Mutational analysis of a minibinder against an aldehyde-activating protein

An asparagine on a strand of the target lay at the centre of the modelled site, where both helices of the starting binder met it. The target was an aldehyde-activating protein from Zhongshania, possibly a single domain of it, and the binder was 67 residues long. All structures were predicted, and every outcome was computed from them rather than measured.

Target sequence: MSYKSLGSCPCENVNFSVTLPQALEHYRPRKCDCDFCRHHNASYLSDPNGRLDITSSVTLRASKQGSEQASFLSCPHCQALIAVVYAFPTGLKGAINTALLANPKLLQVAVDVSPKNLSRNDKRIRWNETWFTVSINGLNNFNL

Starting binder: NPNMTEAERQEKIRQLRQAIANIIEMIEIAEEFLEEGKYDEAELQEIRRKLIRQLMRLIAMLREAQQ

Each mutant was made from, and compared with, the best design up to that point, here called the reference. Mutations always refer to the binder.

R53->H replaced a helix 2 arginine that formed a salt bridge with target E12. The prediction was a large regression from the reference. The histidine kept no steady contact, and binder N22 and F33 lost their packing against target T55 and K4, respectively. Shorter and mostly uncharged, histidine was probably unable to pair with the glutamate.

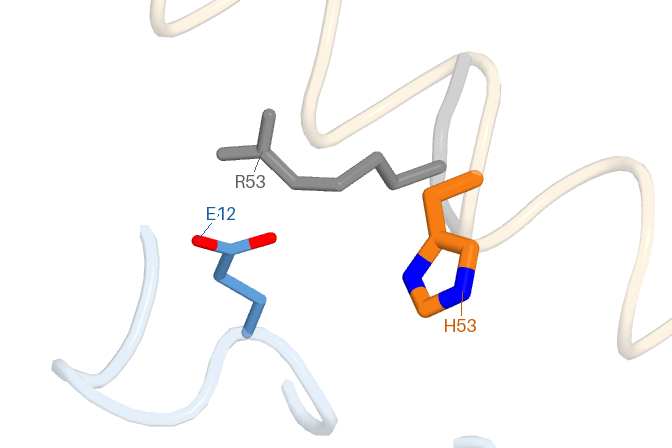
R53->H beside target E12, with the old side chain in gray, the new one in orange and the target in blue. These views use one predicted model apiece and draw its polar contacts as dashes; only those that persist from model to model count as bonds in the text.

E8->H + E11->R + N22->Y altered helix 1, where neither glutamate steadily touched the target and the asparagine hydrogen-bonded to target T55. If tested, this mutant would be expected to fall far behind the reference. It could not be placed reliably on the target. The tyrosine may have crowded the strand surface, although its effect was not separated from the changes in charge.

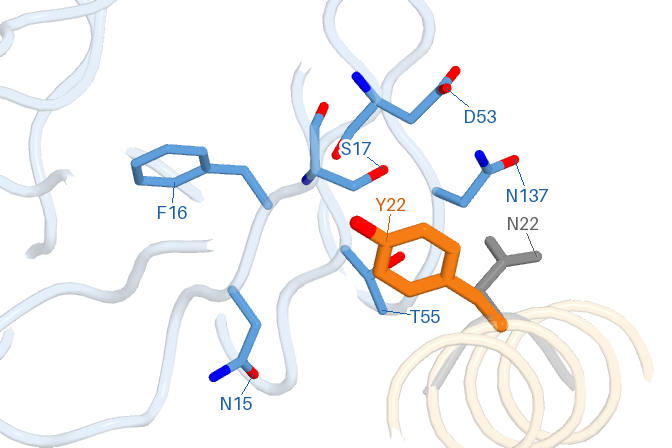
N22->Y, laid onto the earlier design's pose, near target S17, D53, T55 and N137.

N22->Q + E43->K + R57->F lengthened the same asparagine and changed two helix 2 residues, a glutamate that grazed target N103 and an arginine hydrogen-bonded to target N13. Given these mutations, the model expected greatly diminished binding. No dependable complex emerged. Disruption of the hydrogen bonds was a plausible cause, but no single mutation could be blamed.

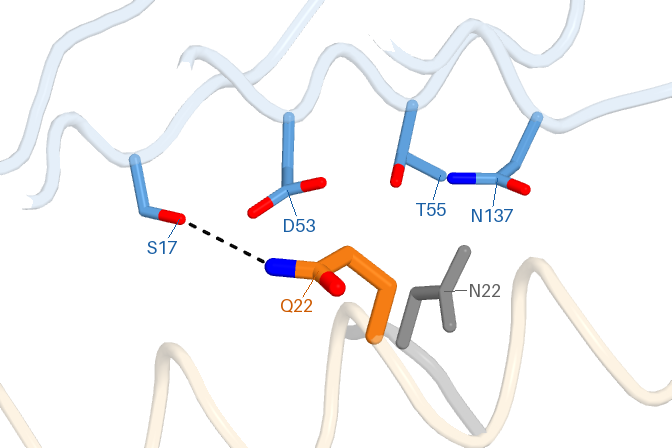
N22->Q with target S17, D53, T55 and N137.

Q54->N shortened a helix 2 glutamine that hydrogen-bonded to target N15, S57 and the backbone of N13. Relative to the reference, predicted binding was far worse. The asparagine kept the bond to target N15 and found the backbone of E12, but lost N13 and S57. A new salt bridge from binder K50 to target E12 did not compensate. The shorter amide may have drawn the helix into a less favourable arrangement.

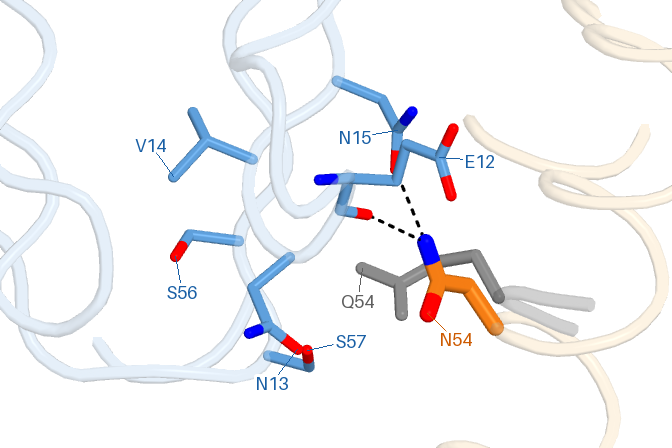
Q54->N among target E12, N13, N15 and S57.

L51->Y put an aromatic ring in place of a helix 2 leucine that rested against target N15. Compared with the reference, it was predicted to reduce affinity sharply. The binder's position became uncertain, suggesting that this central spot had too little room for tyrosine.

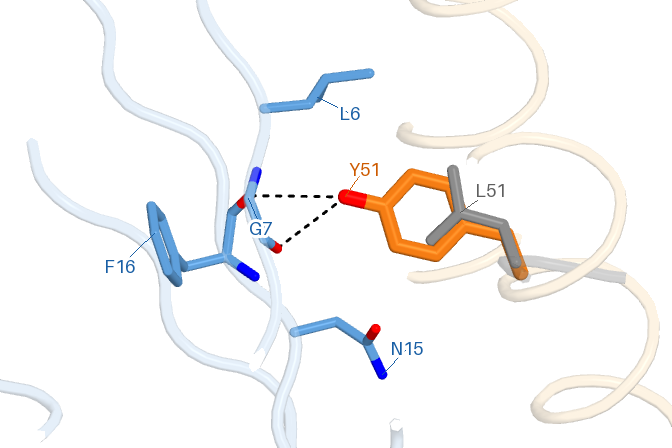
L51->Y with target L6, G7, N15 and F16.

E43->D shortened the helix 2 glutamate that lightly touched target N103. The likely effect, as modelled, was weaker binding. The aspartate made the same marginal contact, so the contacts did not explain the decline.

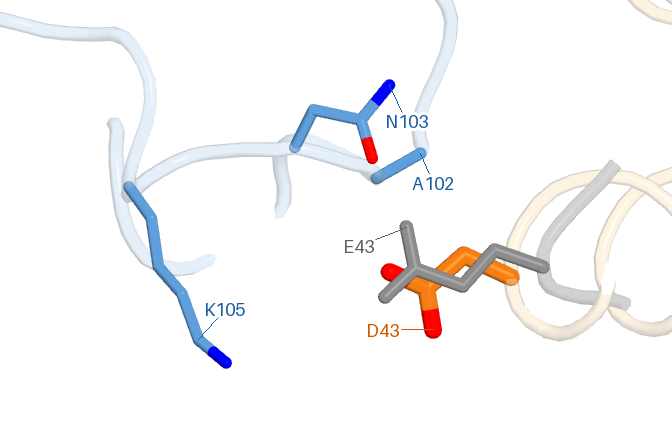
E43->D near target A102, N103 and K105.

L51->E introduced a charge at the leucine lying against target N15. This was computed to be a large step back from the reference, with no trustworthy placement of the binder. Burying a carboxylate was probably costly, and together with the tyrosine result this pointed to a need for a medium-sized nonpolar side chain.

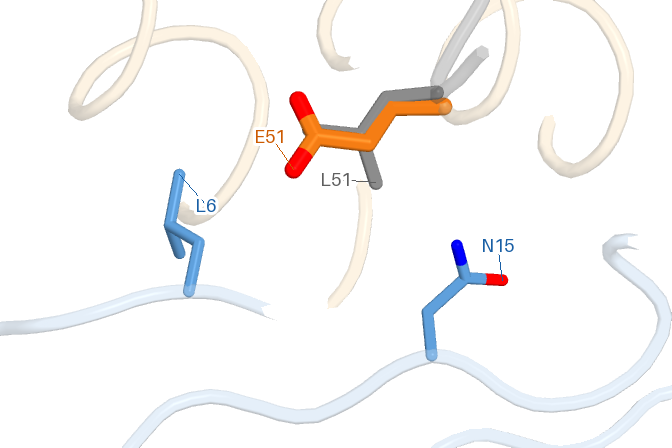
L51->E beside target L6 and N15.

E11->L + L16->E + L58->A changed a helix 1 glutamate without steady contacts, a helix 1 leucine against target L139 and a helix 2 leucine against target S57. In a test, the mutant would be expected to trail the reference by a wide margin. No convincing complex was obtained. Losing both leucines may have stripped nonpolar packing from this end of the interface.

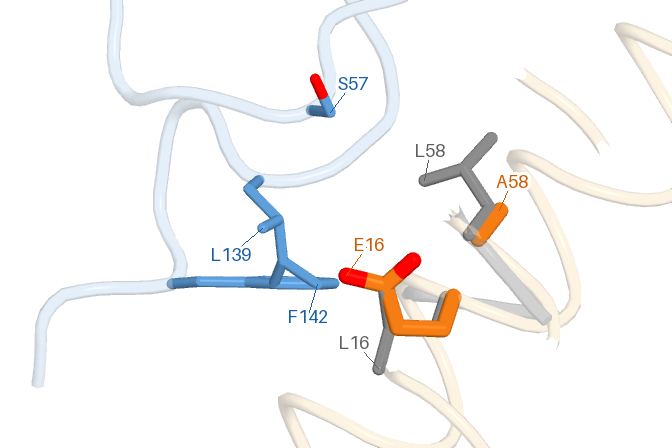
L16->E + L58->A, laid onto the earlier design's pose, with target S57, L139 and F142.

K50->M replaced a helix 2 lysine that lay against target E12 without forming a salt bridge. For this mutation the model expected improved binding, and the mutant became the reference. Methionine kept the packing, while binder I47 lost contact with target A102 and binder R57 lost its bond to target N13. An uncharged chain may have been easier to bury here, although the contacts revealed no clear gain.

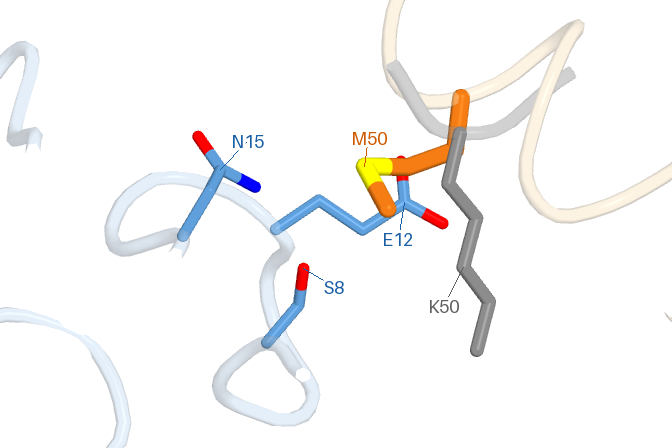
K50->M with target S8, E12 and N15.

L58->V shortened the helix 2 leucine that leaned on target S57. Relative to the new reference, the mutant was predicted to bind far worse. Valine only brushed the serine, and binder I23 lost contact with target N15, although binder R57 regained its bond to target N13. Both the shorter reach of valine and its lower preference for helices could have contributed.

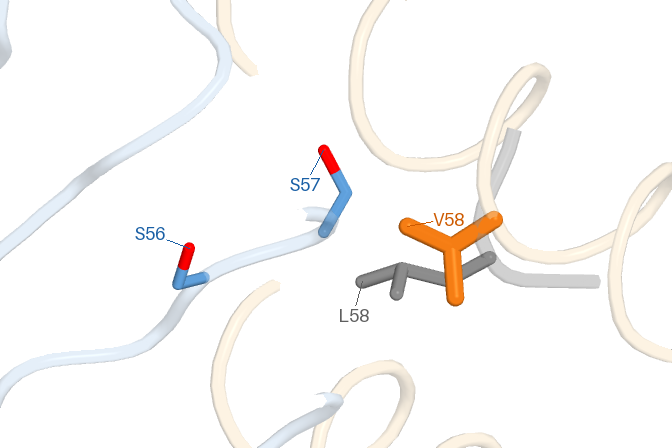
L58->V beside target S56 and S57.

A19->F enlarged a helix 1 alanine that just reached target T55, N137 and G138. Compared with the reference, it was predicted to lower affinity greatly. The model found no reliable way to seat the binder, presumably because the helix passed too close to the target to admit a ring.

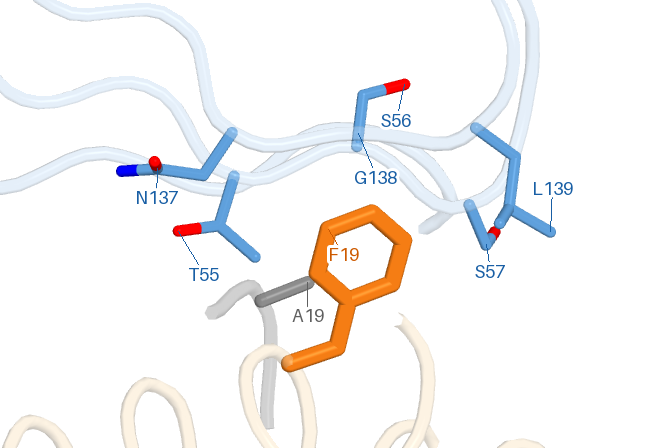
A19->F among target T55, S57, N137, G138 and L139.

E25->W replaced a helix 1 glutamate in faint contact with target K4. The predicted effect was binding neither appreciably stronger nor weaker, and the reference was kept. Tryptophan settled against target K4 and S17, but extra packing at this edge apparently brought little net benefit.

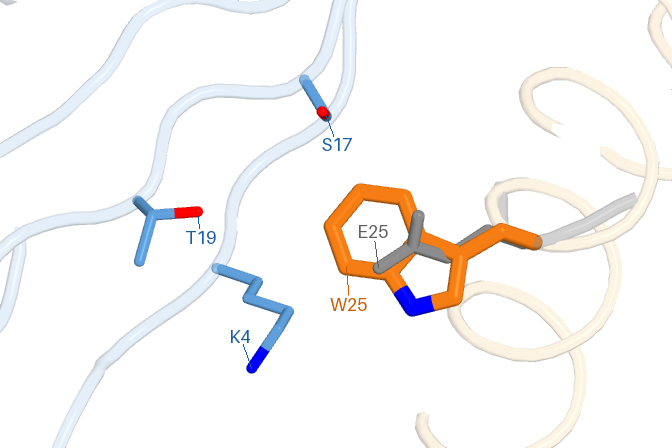
E25->W with target K4, S17 and T19.

F33->N exchanged a phenylalanine late in helix 1, which in the reference touched target L6, for a small amide. The computed result was an improvement, and the mutation was carried forward with K50->M. The asparagine hydrogen-bonded to the backbone of target K4. Binder Y39 gained a bond to target S5 and contact with target N103, and binder I47 met target L6, while binder L58 drew away from target S57. Removing the ring may have let this end of the binder sit closer.

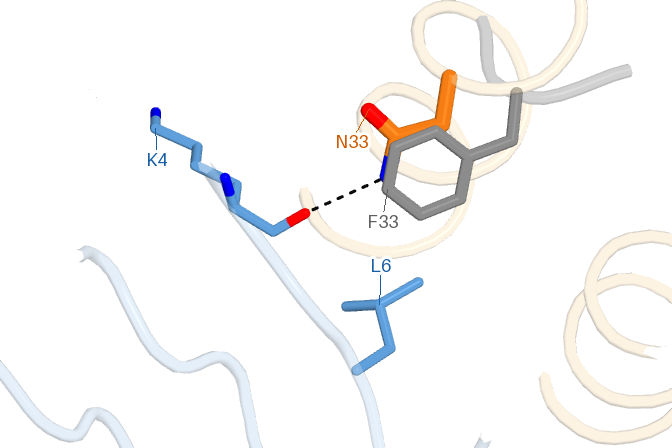
F33->N beside target K4 and L6.

Q15->N + A19->G + E43->Q involved both helices. In helix 1, the glutamine had lain against target G138 and L139 and bonded to N141, and the alanine had grazed target T55 and G138. In helix 2, the glutamate had skimmed target A102 and N103. If tested, the mutant would be expected to come out ahead, and it became the reference.

Binder N15 now made a backbone-to-backbone hydrogen bond with target G138, the glycine remained in light contact, and binder Q43 bonded to target N103. Binder E25 gained a salt bridge with target K4, binder M26 reached target S17, and binder L16 shifted from target L139 to G138. Binder N22 lost its packing with target T55, and binder N33 its bond to target K4. A closer approach of helix 1 and the neutral amide on helix 2 were both plausible contributors, but neither was isolated.

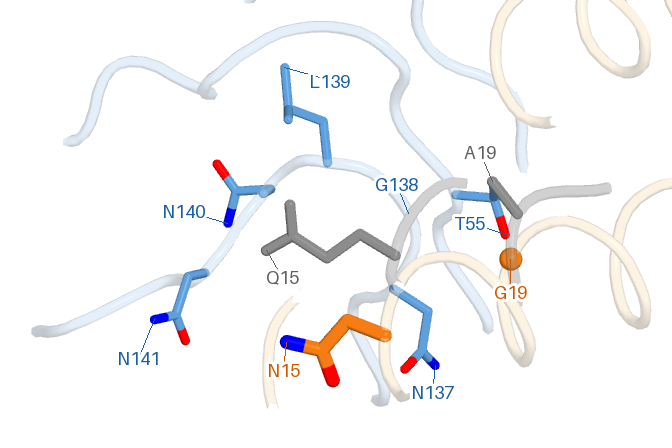
Q15->N + A19->G with target T55, N137, G138, L139 and N141.

K38->I + M50->K + M61->A changed a loop lysine whose backbone bonded to target N103 and two helix 2 methionines, the first against target S8 and E12, the second against target S57 and L139. Given this combination, the model expected essentially unaltered binding, and the reference stood. The backbone bond survived, the restored lysine bonded to target S8 while still touching E12, and alanine retained target L139. New bonds from binder N33 and Y39 to the target backbone may have offset losses elsewhere, including the earlier advantage of methionine at position 50.

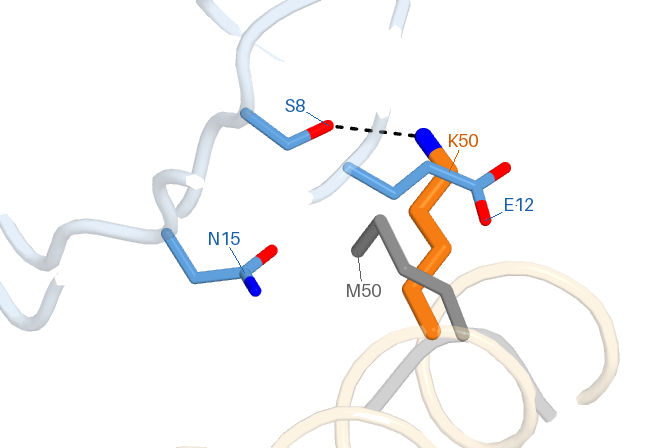
M50->K with target S8, E12 and N15.

Q18->E + G19->N + L58->V replaced a helix 1 glutamine resting on target N137, the adjacent glycine near target T55, N137 and G138, and the helix 2 leucine against target S57. Relative to the reference, modelled binding was far worse, and no well-defined complex formed. The valine had already been unfavourable alone, and asparagine may have crowded position 19 as phenylalanine seemed to.

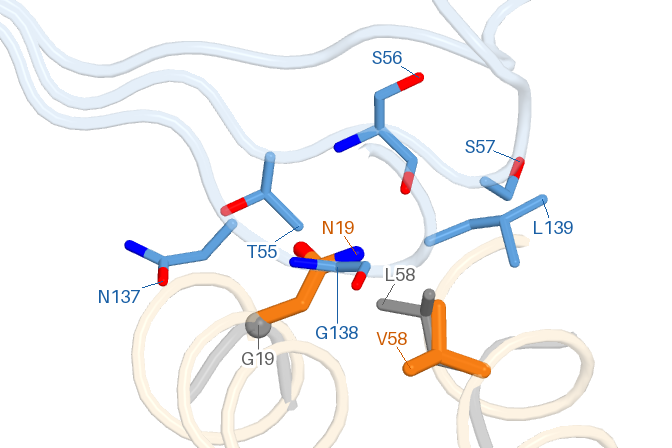
G19->N + L58->V, laid onto the earlier design's pose, near target T55, S57, N137 and G138.

N22->D added a charge to the helix 1 asparagine, by now only lightly touching target T55 and N137. Compared with the reference, it was predicted to roughly preserve affinity, and it was not adopted. The aspartate hydrogen-bonded to target N137, a gain perhaps cancelled by the cost of taking its charge partly out of water.

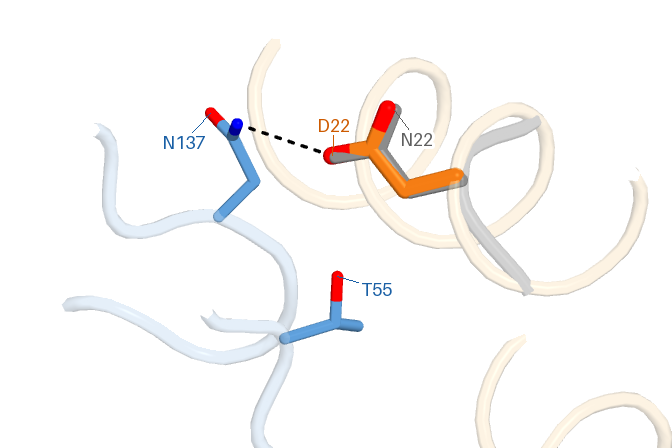
N22->D beside target T55 and N137.

L16->M + E25->Q + Y39->H altered the helix 1 leucine against target G138, the helix 1 glutamate paired with target K4 and the loop tyrosine against target A102. The likely effect, according to the model, was weaker binding. Methionine merely grazed target G138 and L139, glutamine had no steady partner, and histidine scarcely reached target L106. Binder Q43 moved its bond from target N103 to the backbone of A102, and binder E46 came near the like-charged target E12. The decline probably reflected several small losses.

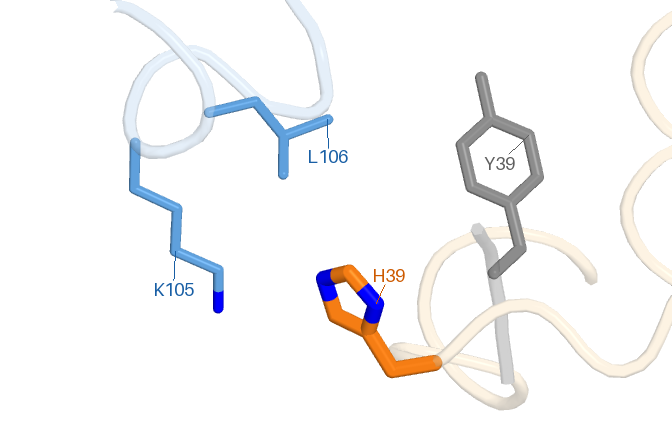
Y39->H, with the old binder laid onto the new pose, near target K105 and L106.

Q54->V + R57->K + M61->A lay along helix 2. The glutamine had bonded to target N15, S57 and the N13 backbone, the arginine had bonded to target N13 and the E12 backbone, and the methionine had touched target S57 and L139. The prediction was little change from the reference, which was retained. Valine made only light contacts, but lysine bonded to target N13 and lay against S57, while the alanine and binder L16 and L58 touched target L139. This repacking may have compensated for the missing amide, so glutamine was not indispensable despite the result of Q54->N.

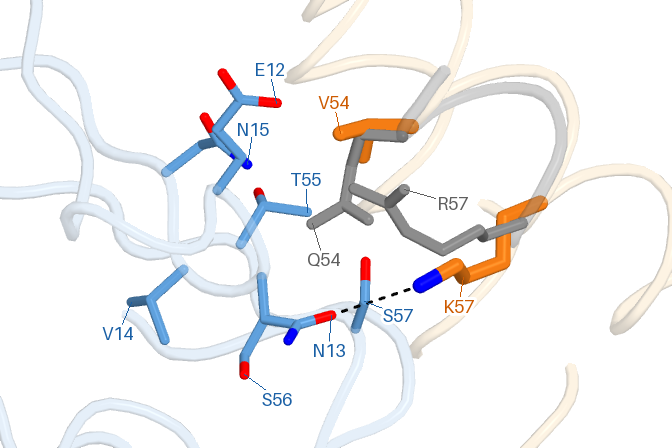
Q54->V + R57->K among target E12, N13, N15 and S57.

The best design overall carried Q15->N + A19->G + F33->N + E43->Q + K50->M. It was predicted to bind far better than the starting binder, and its interface was modelled with confidence.

Final binder: NPNMTEAERQEKIRNLRQGIANIIEMIEIAEENLEEGKYDEAQLQEIRRMLIRQLMRLIAMLREAQQ

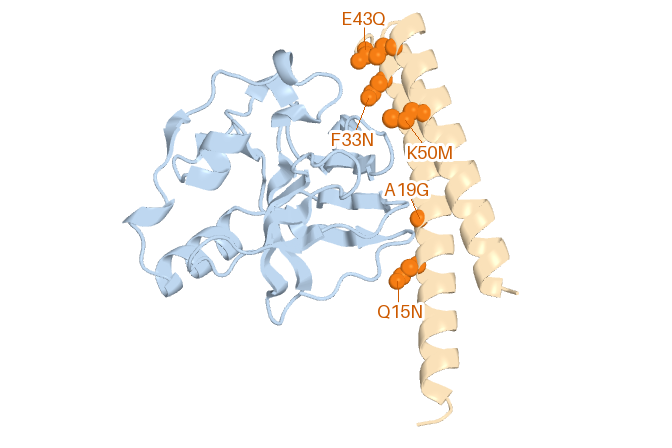
The whole final complex, with the target in pale blue, the binder in pale orange and the side chains that differ from the start as orange spheres.

Taken together, the predictions favoured a binder that covered the target's strands with moderately sized nonpolar side chains. Binder I23, M26 and L51 surrounded target N15, binder I29 lay against target K4 and L6, and binder L16 and L58 met target G138 and S57, respectively. Around this core, the favoured design paired binder R53 with target E12 and binder E25 with target K4, and used binder Q54 and R57 for hydrogen bonds around target N13. Methionine at binder position 50 and asparagine at 33 each helped as single mutations, whereas asparagine at 15, glycine at 19 and glutamine at 43 were supported only as a set.

The predictions tolerated aspartate at binder position 22, tryptophan at 25 and, in combination with other changes, valine at 54 and alanine at 61. They argued against bulk at 19, tyrosine or glutamate at 51, and the shorter replacements aspartate at 43, histidine at 53, asparagine at 54 and valine at 58.